Engineer: The target is a GNAT family acetyltransferase from Weissella.

Target sequence: MNLIKLKFELAKITDVNKIIKMYKSGFKELFERYHDIDTNPYMESKEVISRKIRQQNSYFFFLIYNQHEVGLIRVMTDSEDKARAKISPILILPQYQNNGFAQSALFHIENKFSNVKEWNIDTIKQETKLLHLYTKSGYTLTSQPELHIKNGMDLVFLTKYV

Starting nanobody: QVKLQESGGGLVQPGESLTLSCAVSVRLLFIMNLGWYRQAPGKQREMVASISSDGTTNYLDSVKGRFTVSRDNTKNTVKLQMNSLKPEDTAIYYCNAEEEFTYIIYGYWGQGTQVTVSS

Predicted structure:
């Protein structure tokens, strides 16, 4: 597997509007598919994003390839167990999708958080392309029951142990 | 998987105090809010007190100054100190935890503990 070299640039509070723009671009298709007005990241407010940036154990990173911001990844570490983390979300901007950036980000983020031994992700069961990406990256479905959001939209949980 | 276990409920006289405790049995990776709701017979469930991950608290107006919510992140517990209890505080008290997932903020609920304030 040829992994693309990415830089991770930690977001600052002054980047709130940039993150909102990336959310709107990266989650637009899912929002249009599921029409989940109250829950979709596409609709997240400036206030919510600002809180997430200030939050302890919550880190937004811009994904940089050849001086281009191709997406972002958010890592949340467990305050009670520093060996545990969650990715929520990872997004690649539409124009950069299908170029291996998501797979490379999932791989390289492990080196940035080398103390983390358990990585967790939630995703939509019906988005089979995303499930395939995570499975190919070493994630497996957990025993946690899926959560029904609405007809045709169920949340599933995956874990990777490193 | 996730379980919230309330304790500390009971029967008390007006003016007395109780401490409710809730243990979150979890591998919750991120808890946005912990808190307490109550429901009296024939009434809707109402928020009593909440505490966010950054320590910000919110209280129902009728309990401000009498109730104090706190959390112990090392023990995954939330507590509600209830002072100067009144008959109107009689209710089933529910522990609530909110976890942030990518596509939803999901709420976990305990089974409830009865608080009865009688004369």
């Amino acid at each position: 597997m040829n992994l693309i070299k990415l830089k991770f640039e930690l977001a600052k509070i002054t980047d709130v509007n940039k993150i909102i723009k990336m959310y709107k671009s990266g989650f637009k298709e899912l929002f249009e598919r599921y029409h989940d007005i109250d829950t979709n990241p596409y609709m997240e407010s400036k206030e919510v994003i600002s809180r997430k940036i200030r939050q302890q154990n919550s880190y937004f990173f811009f994904l940089i390839y050849n001086q281009h911001e191709v997406g972002l990844i958010r890592v949340m570490t467990d305050s009670e167990d520093k060996a545990r983390a969650k990715i929520s979300p990872i997004l690649i901007l539409p124009q950069y999708q299908n170029n291996g950036f998501a797979q490379s980000a999932l791989f390289h983020i492990e080196n940035k958080f080398s103390n983390v031994k358990e990585w967790n992700i939630d995703t939509i069961k019906q988005e089979t392309k995303l499930l395939h990406l995570y499975t190919k990256s070493g994630y497996t479905l957990t025993s946690q029951p899926e959560l029904h959001i609405k007809n045709g939209m169920d949340l599933v949980f995956l874990t990777k142990y490193v | 998987q996730v379980k919230l276990q309330e304790s500390g409920g009971g029967l008390v006289q007006p003016g007395e105090s109780l401490t409710l405790s809730c243990a979150v049995s979890v591998r919750l990776l991120f808890i946005m809010n912990l808190g307490w709701y109550r429901q009296a017979p024939g009434k809707q469930r109402e928020m009593v007190a909440s505490i966010s991950s950054d320590g910000t608290t919110n209280y129902l107006d009728s309990v401000k100054g009498r109730f104090t919510v706190s959390r112990d992140n090392t023990k995954n517990t939330v507590k509600l100190q209830m002072n100067s209890l009144k008959p109107e505080d009689t209710a089933i008290y529910y522990c609530n935890a909110e976890e942030e997932f990518t596509y939803i903020i999901y709420g976990y609920w305990g089974q409830g503990t009865q608080v009865t304030v009688s004369s």

Analyst: All structures and binding effects here are computational predictions, with no experimental measurements behind them.

Engineer: Numbering each chain sequentially, what does Y103T in the binder's CDR3 do?

Analyst: It comes out behind the starting design in the prediction. Tyr103 rests against the target's Leu30, Pro41, Thr123, Ile124 and Leu155, whereas threonine reaches only Ile124. This largely hydrophobic patch probably needs a bigger nonpolar surface to cover it. Tyrosine stays.

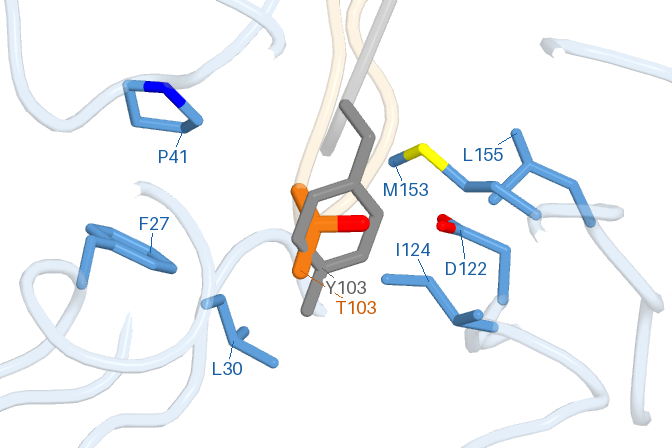
Y103T, with the old side chain in gray, the new one in orange and target residues, including Leu30, Pro41 and Ile124, in blue. Dashes in these pictures mark polar contacts in a single prediction; the text goes by what most predictions agree on, which may be fewer bonds.

Engineer: What about F30Y/Y108F, in CDR1 and CDR3?

Analyst: Predicted binding is about the same, so neither is kept. The binder's Tyr30 retains the contact with target Met76, hydrogen-bonds to its backbone and also meets Lys86. Binder residue 108 only grazes the target with either ring.

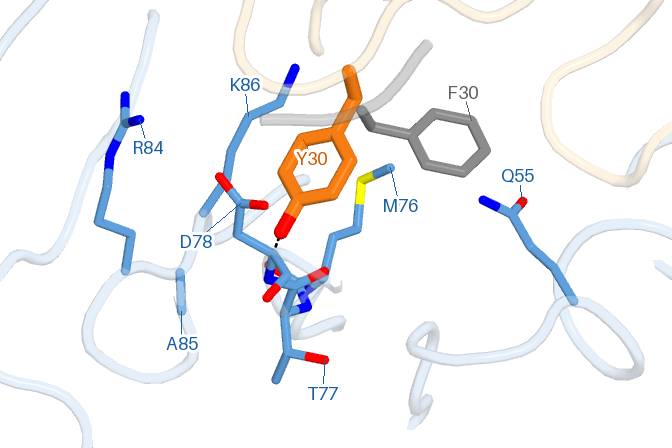
F30Y beside target Met76, Arg84 and Lys86.

Engineer: How does M32I in CDR1 fare?

Analyst: It comes out level with the starting design in the prediction. Methionine and isoleucine both just brush target Arg51, so there seems to be little to gain or lose. Methionine remains.

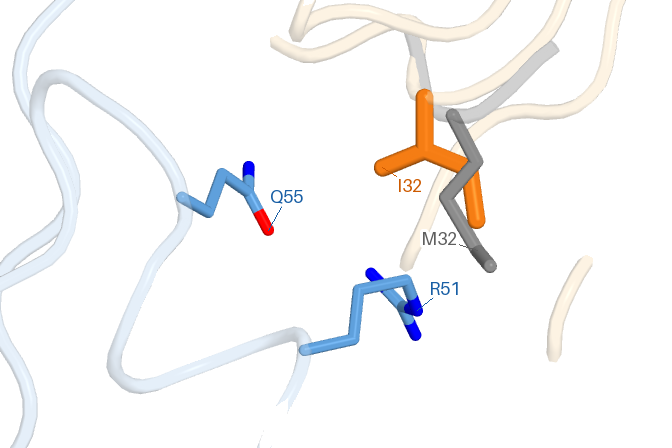
M32I with target Arg51 and Gln55.

Engineer: And I104N in CDR3?

Analyst: That mutant is a poorer predicted binder and is dropped. Asparagine lies against target Thr39 and Ile149, just as isoleucine does. Since the neighbors are unchanged, the likely cost is chemical: a polar amide is a worse partner for the hydrocarbon side chain of Ile149.

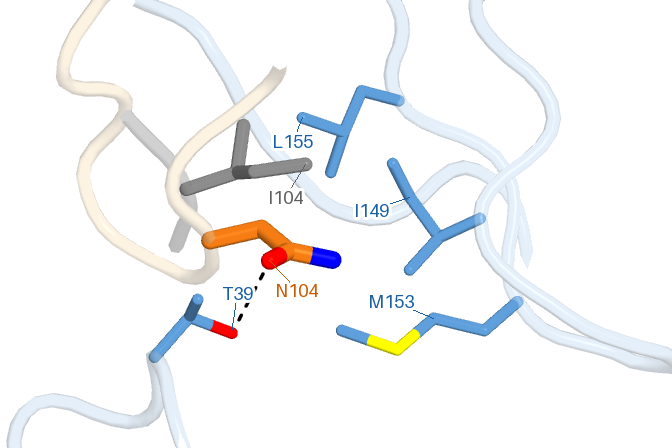
I104N near target Thr39 and Ile149.

Engineer: Staying in CDR3, what happens with T102Q?

Analyst: It is predicted to stabilize the complex, and this mutant becomes the best design so far. Threonine hydrogen-bonds to target Ser88 and Asp122. Glutamine keeps backbone-mediated bonds with Asp122, fits against target Pro89 and Ile121, and hydrogen-bonds to Tyr134 and the Ile90 backbone. Its extra length plausibly brings the amide to polar partners that threonine cannot reach.

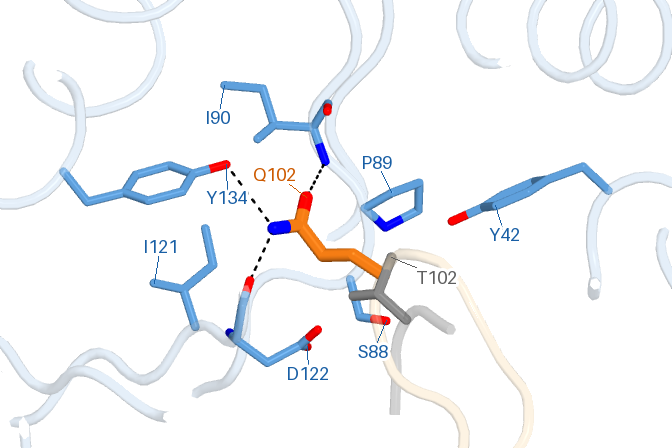
T102Q among target Ser88, Pro89, Ile90, Asp122 and Tyr134.

Engineer: With Gln102 in place, what does E100S/Y103I do in the same loop?

Analyst: The prediction hardly moves, and the pair is set aside. Ser100 replaces the glutamate's salt bridges to target Lys52 and Arg74 with a hydrogen bond to Lys52. The binder shifts, and Ile103 touches target Phe27, Leu30, Phe31, Tyr34, Ile124 and Met153. Hydrophobic gains may offset the lost charge pairs, but the two effects cannot be separated.

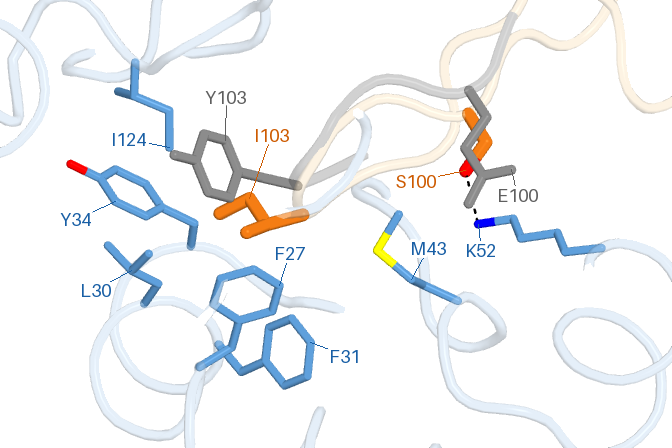
E100S/Y103I with target Phe27, Leu30, Lys52 and Ile124.

Engineer: How about F101N/Y108M, both in CDR3?

Analyst: This mutant comes out ahead in the prediction and is now the best design so far. Asn101 gives up the ring's contacts with target Leu147 and Phe157, stays against Asp122 and Leu155, and adds a hydrogen bond to Lys86. Tyr108 only skims target Leu147, and Met108 has no lasting contact. CDR1 also gains contacts with target Met76, Arg84 and Asn120. This comparison alone cannot credit either substitution.

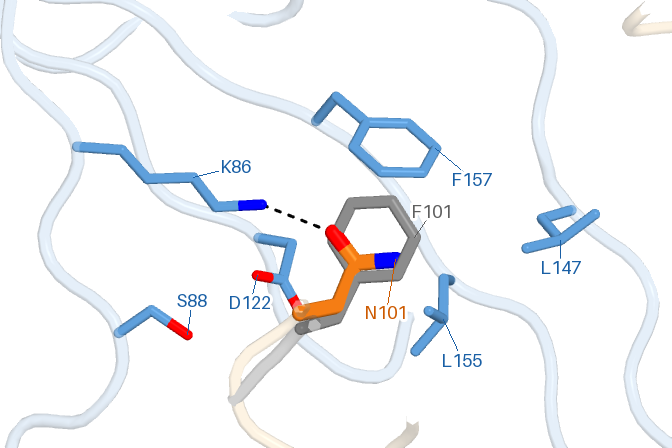
F101N beside target Lys86, Asp122, Leu147 and Leu155.

Engineer: What if M108Y puts the tyrosine back?

Analyst: It is predicted to destabilize the complex greatly, so Met108 stays. Tyrosine gains a contact with target Leu147, while the recently gained CDR1 contacts give way to others. Position 108 evidently matters in this design, although its own contacts do not explain why.

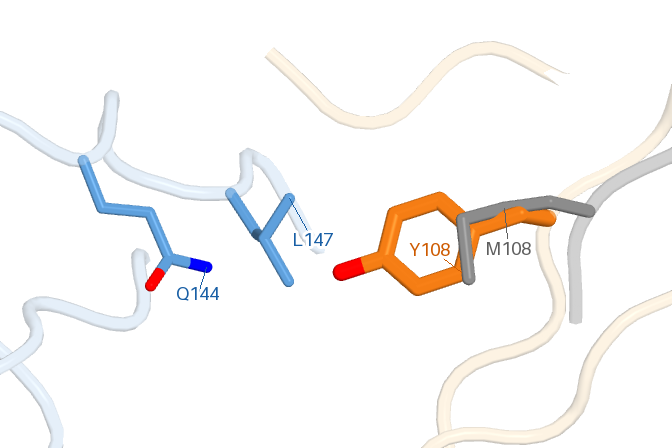
M108Y with target Gln144 and Leu147.

Engineer: What does I105T in CDR3 give?

Analyst: An equally good predicted binder, which is not carried forward. Either side chain makes only glancing contact with target Thr39 and Glu44, which may be why the added polarity matters so little.

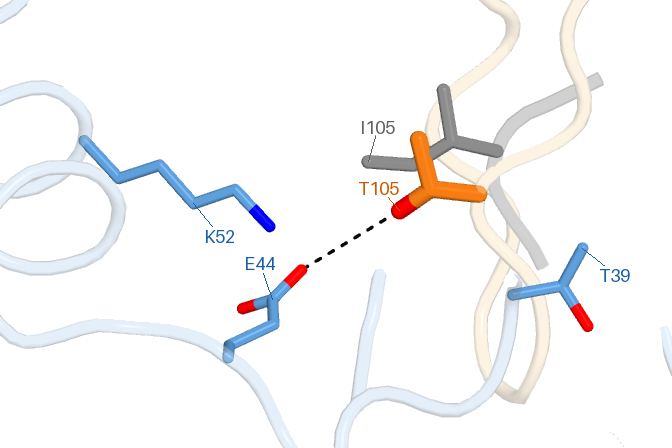
I105T near target Thr39, Glu44 and Lys52.

Engineer: And L28T/Y103F, in CDR1 and CDR3?

Analyst: It ties with the best design so far in the prediction, so neither is adopted. Thr28 meets target Asn120 as leucine does. The binder shifts, but Phe103 still covers target Phe27, Leu30 and Ile124, exchanging Thr123 for Phe31. That suggests the tyrosine hydroxyl is dispensable.

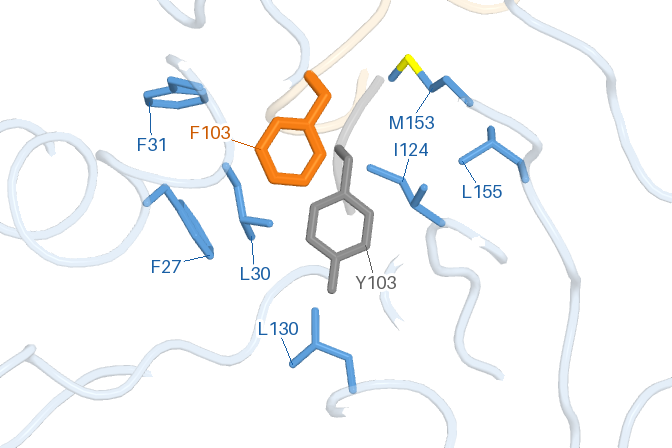
Y103F among target Phe27, Leu30, Phe31 and Ile124.

Engineer: What comes of I31V in CDR1?

Analyst: The mutant is a better predicted binder and takes over as the best design so far. Valine is one carbon smaller yet touches the same target residues, Met76 and Lys86, so the local contacts offer no clear explanation. Elsewhere, the backbone of binder Arg27 bonds to target Arg84 and binder Glu99 pairs with target Lys86, while binder Glu100 loses its salt bridge to target Arg74. The smaller side chain may let the loops settle differently.

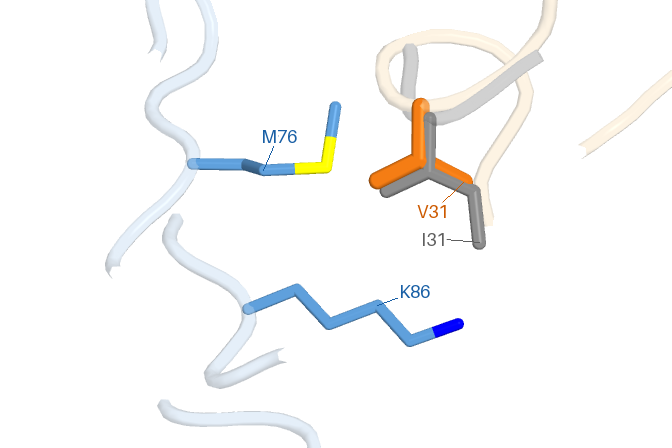
I31V beside target Met76 and Lys86.

Engineer: How does M108Y fare with Val31 present?

Analyst: This time predicted binding is essentially unchanged, and Met108 is retained. Tyrosine again leans on target Leu147, where methionine has no steady partner. The same contact accompanies a large loss in one design and none in another, so the effect appears to depend on the rest of the binder.

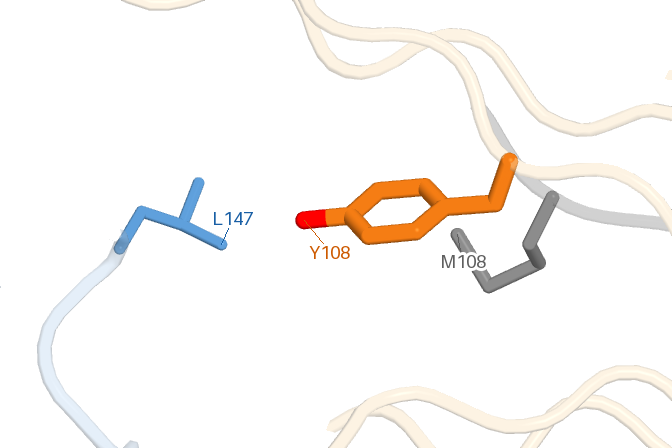
M108Y next to target Leu147.

Engineer: What about N101Y/Y103F in CDR3?

Analyst: It comes out neither ahead nor behind in the prediction and is not kept. Asn101 touches the target only lightly in the best design so far, whereas Tyr101 lies against target Asp122, Leu147, Leu155 and Phe157. Phe103 holds on to target Leu30 and Ile124, adds Phe27 and Thr123, and leaves Leu155. Broader contact does not necessarily improve predicted binding.

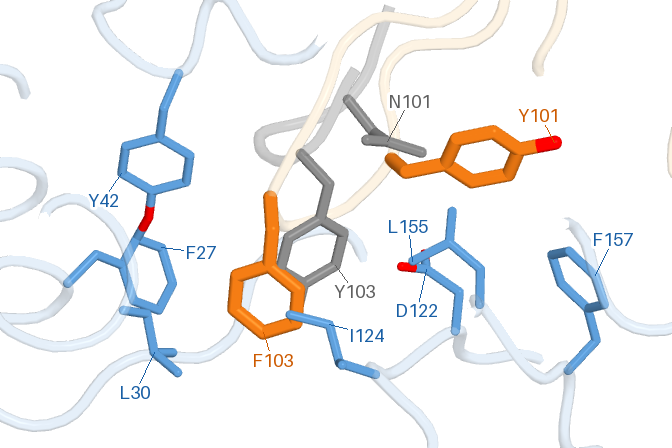
N101Y/Y103F with target Leu30, Asp122, Ile124, Leu155 and Phe157.

Engineer: Back in CDR1, what does F30I do?

Analyst: It falls far behind in the prediction, so phenylalanine stays. The binder's Phe30 spans target Thr77, Asp78, Arg84, Ala85 and Lys86, on two strands. Isoleucine loses Thr77 and Lys86, and binder Arg27 loses its contacts with target Asn120, Thr142 and Thr159. A flat ring probably covers this surface, and supports the surrounding loop, better than a shorter, branched side chain.

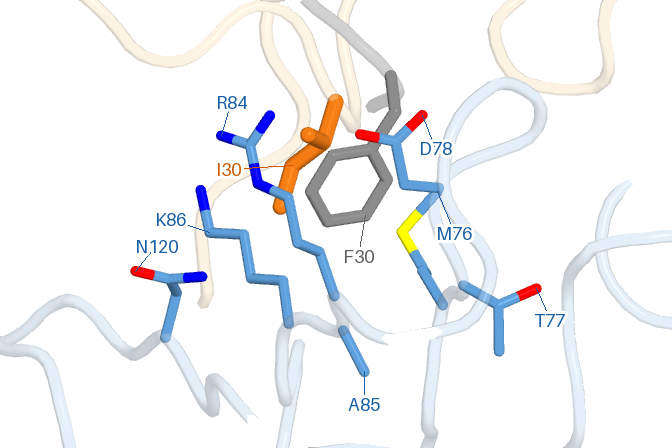
F30I against target Thr77, Asp78, Arg84, Ala85 and Lys86.

Engineer: And D54Q/I104D, in CDR2 and CDR3?

Analyst: That is a much poorer predicted binder, and both are discarded. Gln54 preserves much of the aspartate's contact with the target's Gln55 to Asn57 loop, including the bond to the Gln56 backbone. Asp104 leaves target Ile149 for Thr39. Losing that hydrophobic pairing would fit the I104N result, but either substitution could contribute.

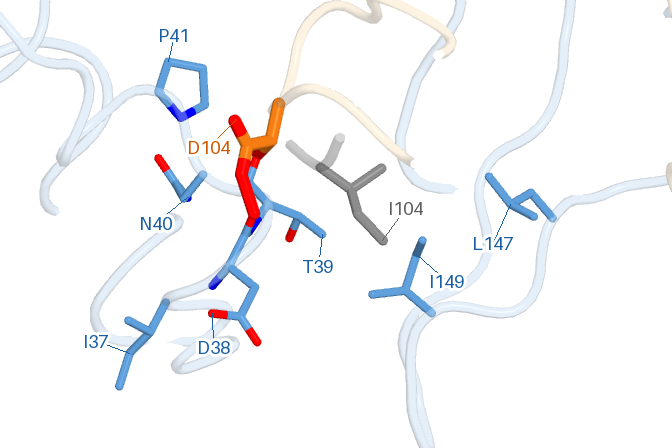
I104D near target Asp38, Thr39 and Ile149.

Engineer: What does D54N do on its own?

Analyst: It is predicted to destabilize the complex, so Asp54 remains. Aspartate sits against target Gln55, Gln56 and Asn57 and hydrogen-bonds to the Gln56 backbone; asparagine keeps only the Gln55 contact. Binder Ser53 also switches its hydrogen bond from target Asn57 to Gln55. The two side chains are similar in size, so the difference probably lies in charge or hydrogen-bonding pattern.

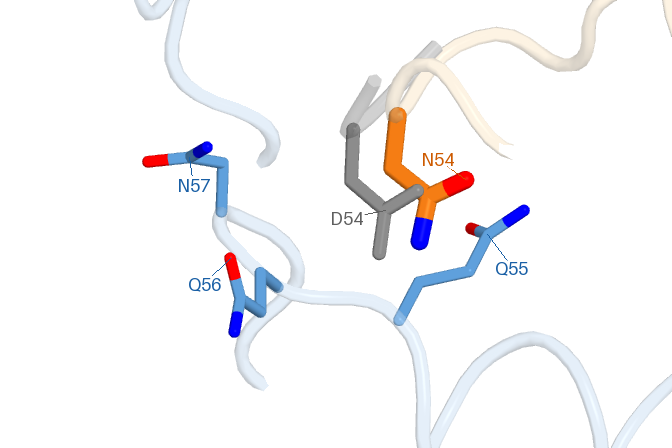
D54N beside target Gln55, Gln56 and Asn57.

Engineer: And L28T by itself?

Analyst: Predicted stability is much the same, and leucine is kept. Both residues contact target Asn120. Binder Arg27 gains hydrogen bonds to target Gln144 and Tyr161 without evident benefit. Position 28 seems to accept either a nonpolar or a small polar side chain.

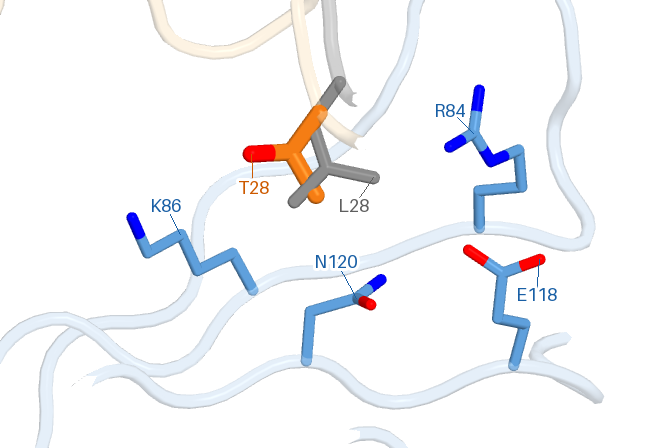
L28T with target Arg84, Lys86, Glu118 and Asn120.

Engineer: How does F30Y/N101P, in CDR1 and CDR3, turn out?

Analyst: It comes out far behind in the prediction and is dropped. Tyr30 keeps most of the ring's contacts, losing target Lys86 but hydrogen-bonding to Asn120 and the Ala85 backbone. Pro101 rests on target Leu155 in place of asparagine's light contacts. Proline restricts the backbone and removes its amide hydrogen, which could disturb CDR3. The earlier tolerance of F30Y points toward proline as the cause, but neither substitution is isolated.

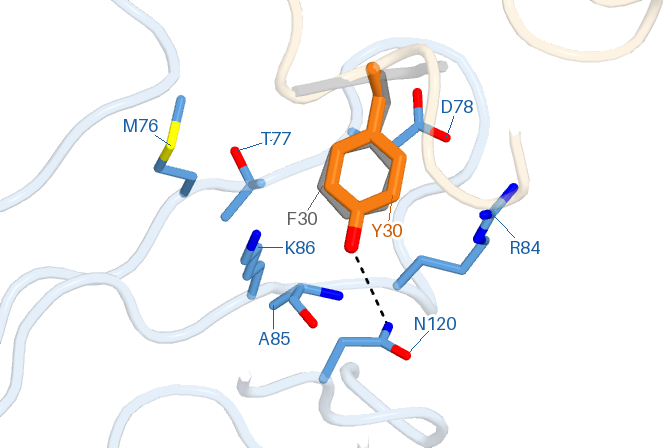
F30Y among target Thr77, Asp78, Arg84, Ala85 and Asn120.

Engineer: Which design is best overall?

Analyst: The one carrying I31V/F101N/T102Q/Y108M. It is a far better predicted binder than the starting nanobody, and its interface is modelled with confidence.

Final sequence: QVKLQESGGGLVQPGESLTLSCAVSVRLLFVMNLGWYRQAPGKQREMVASISSDGTTNYLDSVKGRFTVSRDNTKNTVKLQMNSLKPEDTAIYYCNAEEENQYIIYGMWGQGTQVTVSS

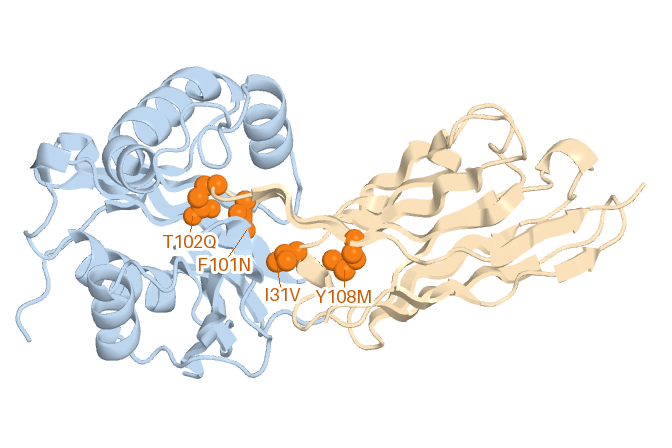
The final complex, with the target in pale blue, the binder in pale orange and the side chains that differ from the start as orange spheres.

Engineer: So what does this target want from a binder?

Analyst: In CDR3, the predictions favor glutamine at 102, offering a long polar side chain to the region around target Ser88 and Pro89. Beside it they favor a sizable hydrophobic residue at 103, against target Leu30 and Ile124, and isoleucine at 104, against target Ile149. Binder Glu99 and Glu100 pair with target Lys86 and Arg51 in the final model, although the salt bridges vary between designs.

In CDR1, they favor an aromatic ring at 30 across the target strands bearing Asp78 and Arg84, with valine rather than isoleucine at 31. In CDR2, they favor aspartate at 54 against the target's Gln55 to Asn57 loop. Binder Asn101 and Met108 help as a pair, but neither appears essential once Val31 is present, and positions 28, 32 and 105 tolerate the substitutions tried.

The predictions argue against threonine at 103, polar residues at 104, isoleucine at 30 and asparagine at 54. Proline at 101 is also suspect, though that evidence comes only from a double mutant.